Designing a nanobody against a YCII-related protein from Luteimonas

How does a binder hold a mostly helical surface where oily side chains lie among acids and glutamines? It must cover the hydrophobic groups without leaving the polar ones short of partners. Here a nanobody faces that problem on a YCII-related domain-containing protein from Luteimonas.

Target sequence: MMSTIGMASLLFLVIYGPGPAWEPGKPTREQPLQQHGSYMLDLHEQGVMREAGGFVDADGGAAVIFAVDERQARSILDTDPAIERGVMSYTLRQWAPLDWTALGERRRARREQEAAGAEHPAPEPAPQD

Starting nanobody: QVQLVESGGGLVQAGGSLRLSCAASGSLPFILSMGWYRQAPGKQRELVAAIILGVRTKYADSVKGRFTLSRDNAKNTVYLQMNSLKPEDTAVYYCNVKSRGNYWGQGTQVTVSS

Modelled complex:
């Protein structure tokens, strides 16, 4: 069973990329992002950012953050010095991650129940998302 | 420019209570977290309690059940109610606001005598 985050917090997927002030031809680690790094650490320490990292094969990176709604999520992101100064830009999606471990356990339990007593195997149910 | 106005420290006997107050004023378009840290002589500053994004509250394990952080919904003000105080709670308590930057109050002394 996937656990959903309560009504006080939702999850948002953030994709960062170069902004208008990004230095062309330089990789992410050579951009002026030290204050961005400090801001992201604050977000993590406060439990606002679950995980984040740079892309190995492209400029930019991604993060998963908690917020009560999209407006708060954008306020968190727009406060980032890298966003304010235009070194980076972002796109933002709200998302509802599934608990694939729990889903697999439920499917395994159904299969065990069917094997123990079923004479007519049922079609496997469609994935819920 | 951010100003933090702290109040409520002082001397109290073990088992007693104090209430700290911190009001933030100035240009704060966004508050990531607001709360309290403390530092005892010879020790590192440590988190006591913080309200994150106005909705989630985090406490140090050593104060859970004894301290309560609350917020005035109409203001950028947080209160720390400290009950069942122990001598090991003796420290300078600092108000902290994290926004784009990281802002600290001047500190208020809390002394718990046995």
């Amino acid at each position: 069973m996937m656990s959903t985050i309560g009504m006080a917090s939702l999850l948002f997927l953030v994709i960062y990329g170069p902004g208008p002030a990004w230095e062309p031809g330089k990789p992410t680690r050579e951009q002026p992002l030290q204050q961005h790094g400090s801001y992201m650490l604050d977000l993590h320490e406060q439990g606002v950012m679950r995980e984040a990292g740079g892309f190995v094969d492209a400029d930019g990176g991604a993060a998963v953050i908690f917020a009560v709604d999209e407006r708060q999520a954008r306020s968190i992101l727009d406060t980032d010095p890298a966003i304010e100064r235009g070194v980076m830009s972002y796109t933002l999606r709200q998302w509802a991650p599934l608990d694939w471990t729990a889903l697999g356990e439920r499917r395994r339990a159904r299969r065990e129940q069917e094997a123990a007593g079923a004479e007519h195997p049922a079609p496997e149910p469609a994935p819920q998302d | 420019q951010v100003q933090l106005v702290e109040s409520g420290g002082g001397l109290v006997q073990a088992g007693g209570s104090l209430r700290l107050s911190c009001a933030a004023s100035g240009s704060l378009p966004f508050i990531l977290s607001m709360g309290w840290y403390r530092q005892a002589p010879g020790k590192q500053r440590e988190l006591v309690a913080a309200i994150i994004l106005g909705v989630r509250t985090k406490y140090a394990d050593s104060v859970k059940g004894r301290f309560t952080l609350s917020r005035d919904n109409a203001k950028n003000t947080v209160y720390l109610q400290m009950n069942s105080l122990k001598p090991e709670d003796t420290a300078v308590y600092y108000c902290n606001v994290k926004s784009r930057g990281n802002y600290w109050g001047q500190g208020t002394q809390v002394t718990v005598s046995s």

Residues are numbered sequentially along each chain, not by an antibody scheme. All structures and outcomes here are computed predictions, untested by experiment. Each trial makes a replacement in the nanobody and is compared with the running best, initially the starting design.

Up, down or flat: binding after R100Y in CDR3?

Prediction: Down. R100 lies against the target's E84 and forms a salt bridge with it. Tyrosine has no positive charge to offer that acid, which may be why the variant cannot be placed on the target with confidence.

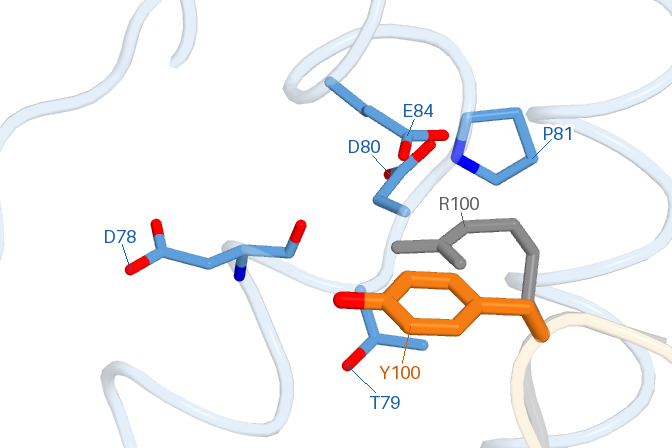
R100Y overlaid on the earlier pose near target T79 and E84, with the old side chain gray, the new one orange and target residues blue. Here and below, any dashes link polar atoms that lie close in one sampled model; the text follows the consensus of the predictions, so the two can differ.

Would one anticipate the CDR2 variant I52L to bind less well than the running best?

Prediction: Yes, weaker binding is anticipated. I52 rests against the target's Q46, while the leucine variant has no reliable pose. Leucine is the same size but branches farther from the backbone, so shape may be the difficulty.

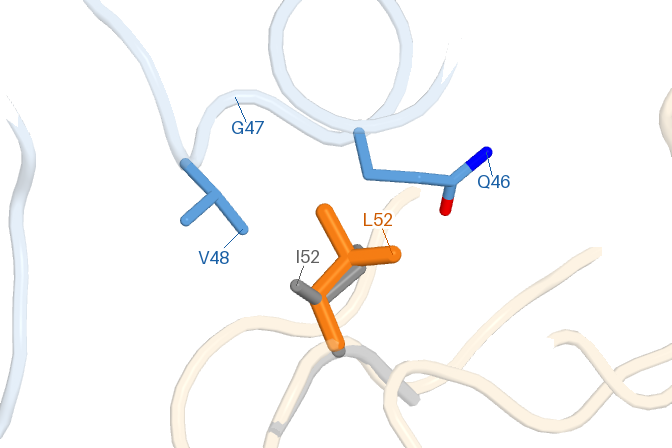
I52L overlaid on the earlier pose near target Q46, G47 and V48.

Consider I52V. Does it raise, lower or preserve binding?

Prediction: Raises it. The smaller valine still meets the target's Q46. Elsewhere, the binder's R56 reaches target T4 and R100 settles against target T79, although L53 loses its backbone hydrogen bond to target Q72. Unlike leucine, valine keeps isoleucine's branch next to the backbone, and its smaller bulk may ease the fit. I52V joins the running best.

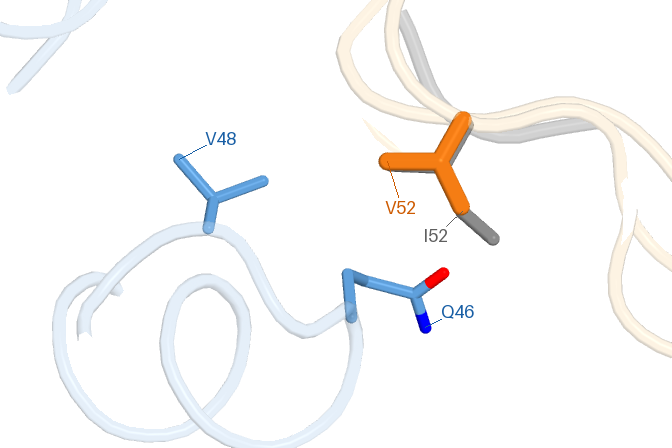
I52V beside target Q46 and V48.

Is the CDR3 variant K98R expected to keep, gain or lose binding?

Prediction: Likely to keep it. K98 lies against the target's D42 and Q46. Arginine stays against Q46 and forms salt bridges with D42 and E45, yet the design fares about the same, which these contacts do not explain. Lysine stays.

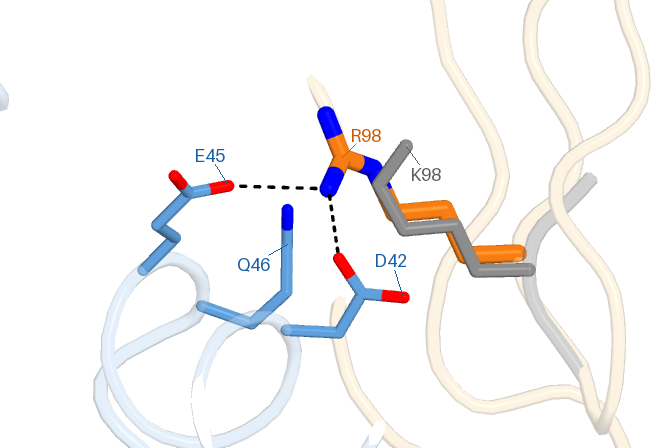
K98R beside target D42, E45 and Q46.

How would L32A, in CDR1, change the interaction?

Prediction: It would weaken it greatly. L32 nestles among the target's D42, L43, Q46 and V48. Alanine's methyl group is probably too short to fill that space, and no dependable pose emerges.

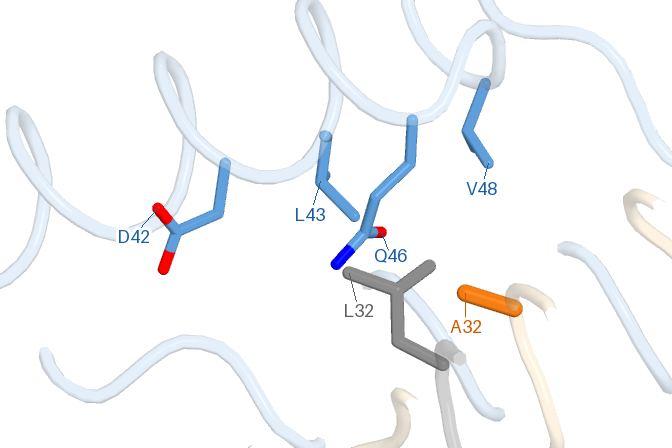
L32A beside target D42, L43, Q46 and V48.

Up, down or flat: binding after R100L?

Prediction: Down, by a lot. In the running best, R100 touches the target's T79 and hydrogen-bonds to its backbone, as well as pairing with E84. Leucine can make neither polar interaction, and the binder's placement becomes uncertain. Together with the tyrosine result, this suggests a need for arginine's charge and reach.

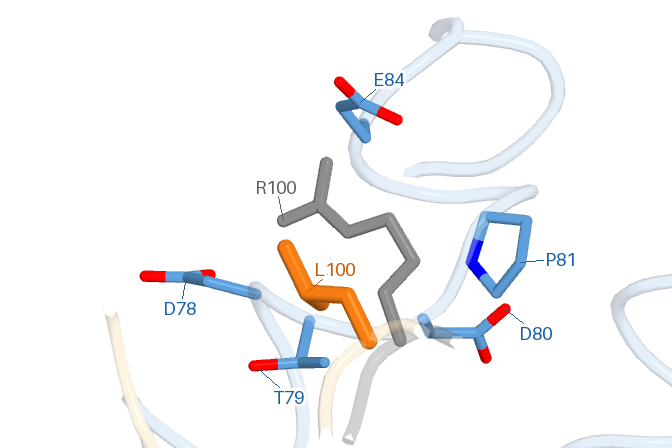
R100L overlaid on the earlier pose near target T79 and E84.

Would one anticipate the CDR2 variant R56F to bind less well than the running best?

Prediction: No, one would anticipate better binding. R56 touches the target's T4 and hydrogen-bonds to the backbone of Q46. Phenylalanine instead lies on I5, A8 and V68, a hydrophobic patch that plausibly suits a ring better than a charge. The binder's V52 also reaches target I5, and L53 recovers its backbone bond to target Q72. R56F is carried forward.

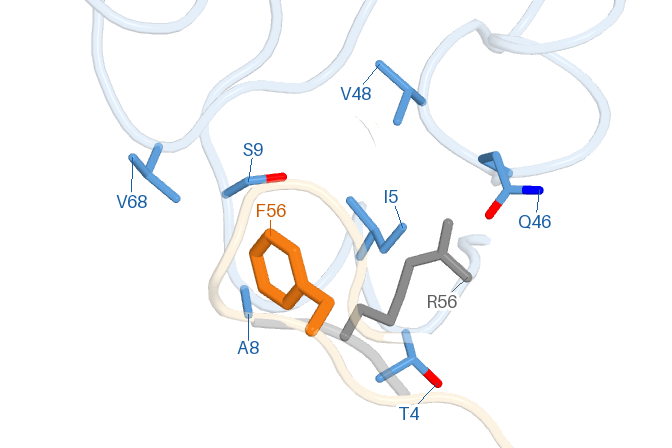
R56F among target T4, I5, A8, Q46 and V68.

Consider S33Q, in CDR1. Does it raise, lower or preserve binding?

Prediction: Lowers it sharply. S33 sits against the target's Q46 and hydrogen-bonds to it. Glutamine can form hydrogen bonds too, but is probably too long for so close an approach, and the variant finds no convincing pose.

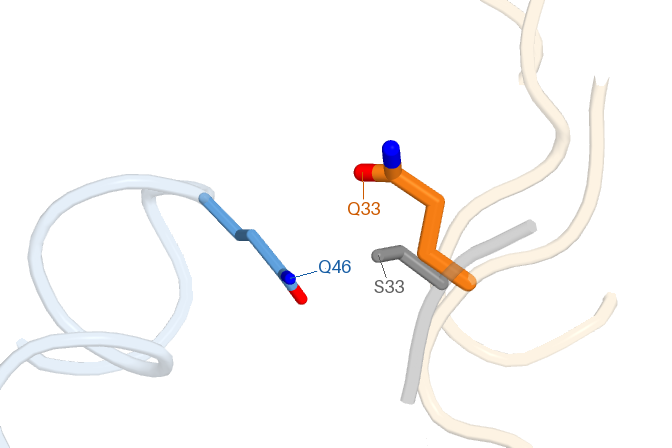
S33Q beside target Q46.

With F56 now in place, is K98R expected to keep, gain or lose binding?

Prediction: Likely to gain binding. Arginine retains lysine's contacts with the target's D42 and Q46 and adds salt bridges to D42 and E45, its broad charged tip spanning both acids. The binder's N102 gains a hydrogen bond to D42, while K58 loses its bond to the backbone of E45. The salt bridges also appeared in the earlier trial, so their worth seems to depend on the surrounding fit. K98R now enters the running best.

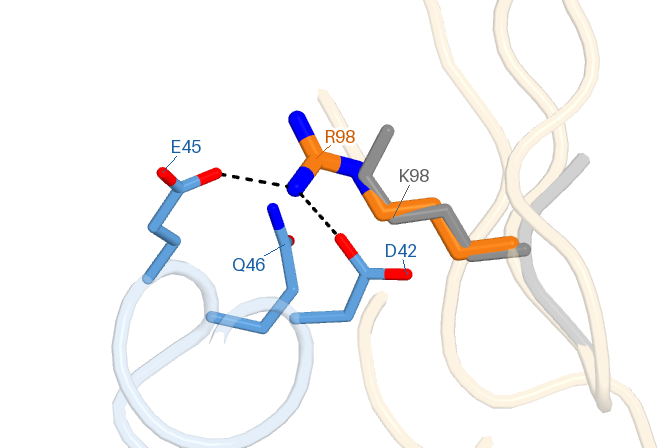
K98R with target D42, E45 and Q46.

How would F30Q, in CDR1, change the interaction?

Prediction: It would weaken it greatly. F30 covers the target's S75, I76 and T79 along a helix. Glutamine touches S75 and I76 and hydrogen-bonds to S75, but gives up T79. The binder's L32 also loses target D42, Q46 and V48, and new contacts by V55 and F56 apparently cannot compensate. The ring may help seat the whole loop.

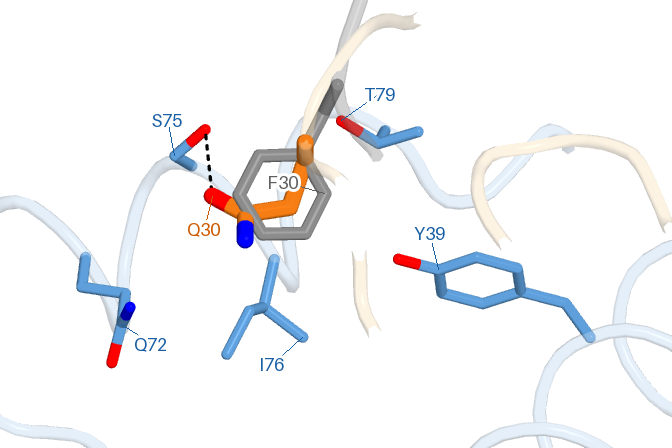
F30Q beside target S75, I76 and T79.

Up, down or flat: binding after R98N?

Prediction: Far down. Asparagine hydrogen-bonds to the target's D42 but forfeits the salt bridges to D42 and E45 and the contact with Q46. The binder's F30, L32 and S33 each lose an interaction too. A short, neutral side chain seems a poor match for this acidic patch.

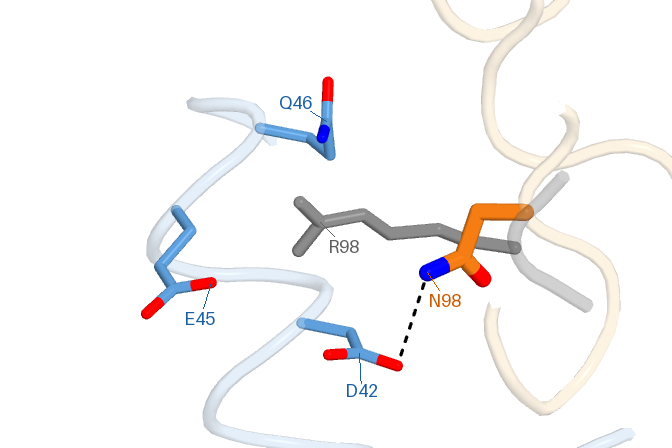
R98N beside target D42, E45 and Q46.

Would one anticipate the CDR3 variant S99H to bind less well than the running best?

Prediction: Yes, weaker binding is anticipated. Serine and histidine both merely graze the target's Y39 and T79, so direct contacts explain little. The binder's R100 gains target Y39, but L32, S33 and R98 lose their packing against target V48, Q46 and D42, respectively. The larger ring may unsettle its neighbors.

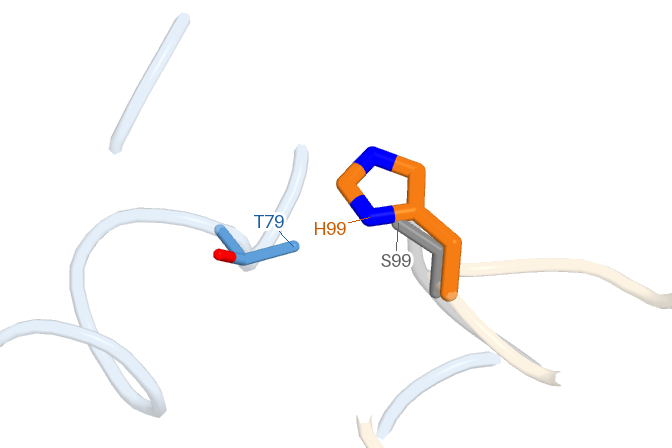
S99H near target T79.

Consider F30L. Does it raise, lower or preserve binding?

Prediction: Lowers it considerably. Leucine meets the same target residues, S75, I76 and T79, yet the binder's L32 slips away from target D42 and V48, and S33 no longer packs against Q46. Hydrophobic character alone appears insufficient at position 30.

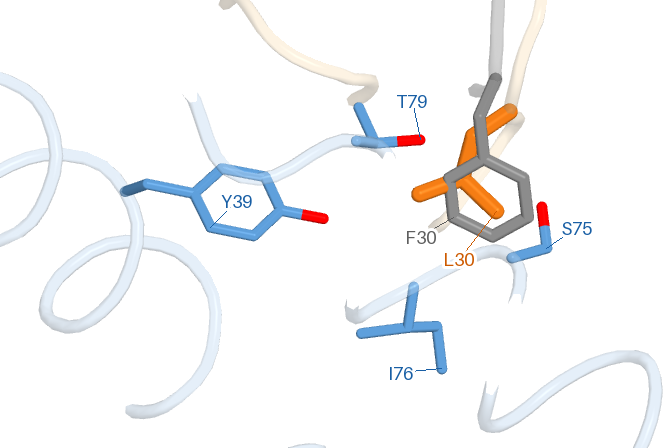
F30L beside target S75, I76 and T79.

Is the CDR3 variant N102K expected to keep, gain or lose binding?

Prediction: Likely to lose binding. N102 touches and hydrogen-bonds to the target's D42. Lysine trades that bond for salt bridges with D42 and E45, but the binder's R98 stops packing on D42, and R100 loses its bond to the target's T79 backbone. A second positive charge may compete with R98 for the same acids.

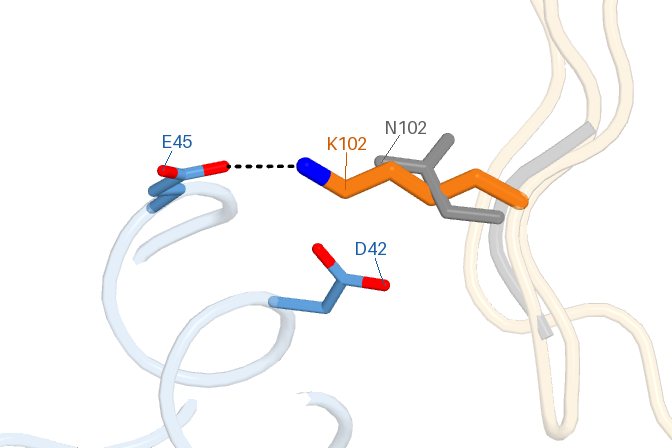
N102K beside target D42 and E45.

How would F30V change the interaction?

Prediction: It would weaken it greatly. Valine still touches the target's S75, I76 and T79, and the binder's L53 and V55 make new contacts, but L32 loses target D42, Q46 and V48. Every replacement tried for F30 disturbs L32, which suggests that the ring holds this part of CDR1 in position.

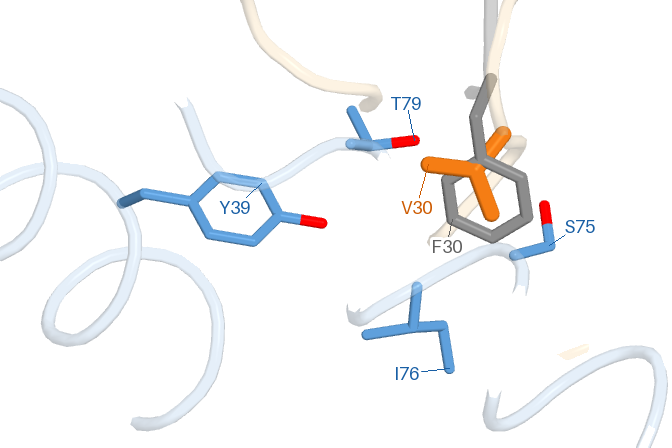
F30V beside target S75, I76 and T79.

The best design overall is I52V+R56F+K98R. It is predicted to bind far better than the start, with moderate confidence in the modelled interface.

Final nanobody: QVQLVESGGGLVQAGGSLRLSCAASGSLPFILSMGWYRQAPGKQRELVAAIVLGVFTKYADSVKGRFTLSRDNAKNTVYLQMNSLKPEDTAVYYCNVRSRGNYWGQGTQVTVSS

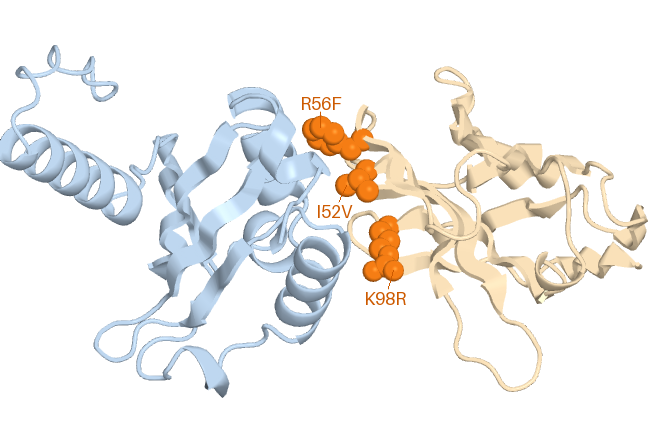
The final complex, with the target pale blue, the binder pale orange and side chains that differ from the start as orange spheres.

What does this target want from a binder? The predictions favor an aromatic ring at binder position 30, over target S75, I76 and T79, and another at 56, over I5, A8 and V68. Between them, they favor leucine at 32, reaching target L43 and V48, and compact valine at 52. The binder's L53, never varied, lies on target V48, Q72 and I76.

On the polar side, they favor arginine at 98 for target D42 and E45, at least with F56 present, and arginine at 100 for E84. Small S33 serves target Q46, joined by the untested framework residue Y37, and neutral N102 serves D42. They disfavor shrinking positions 30 or 32, enlarging 33 or 99, leucine at 52, removing the charge at 98 or 100, and crowding a lysine in at 102.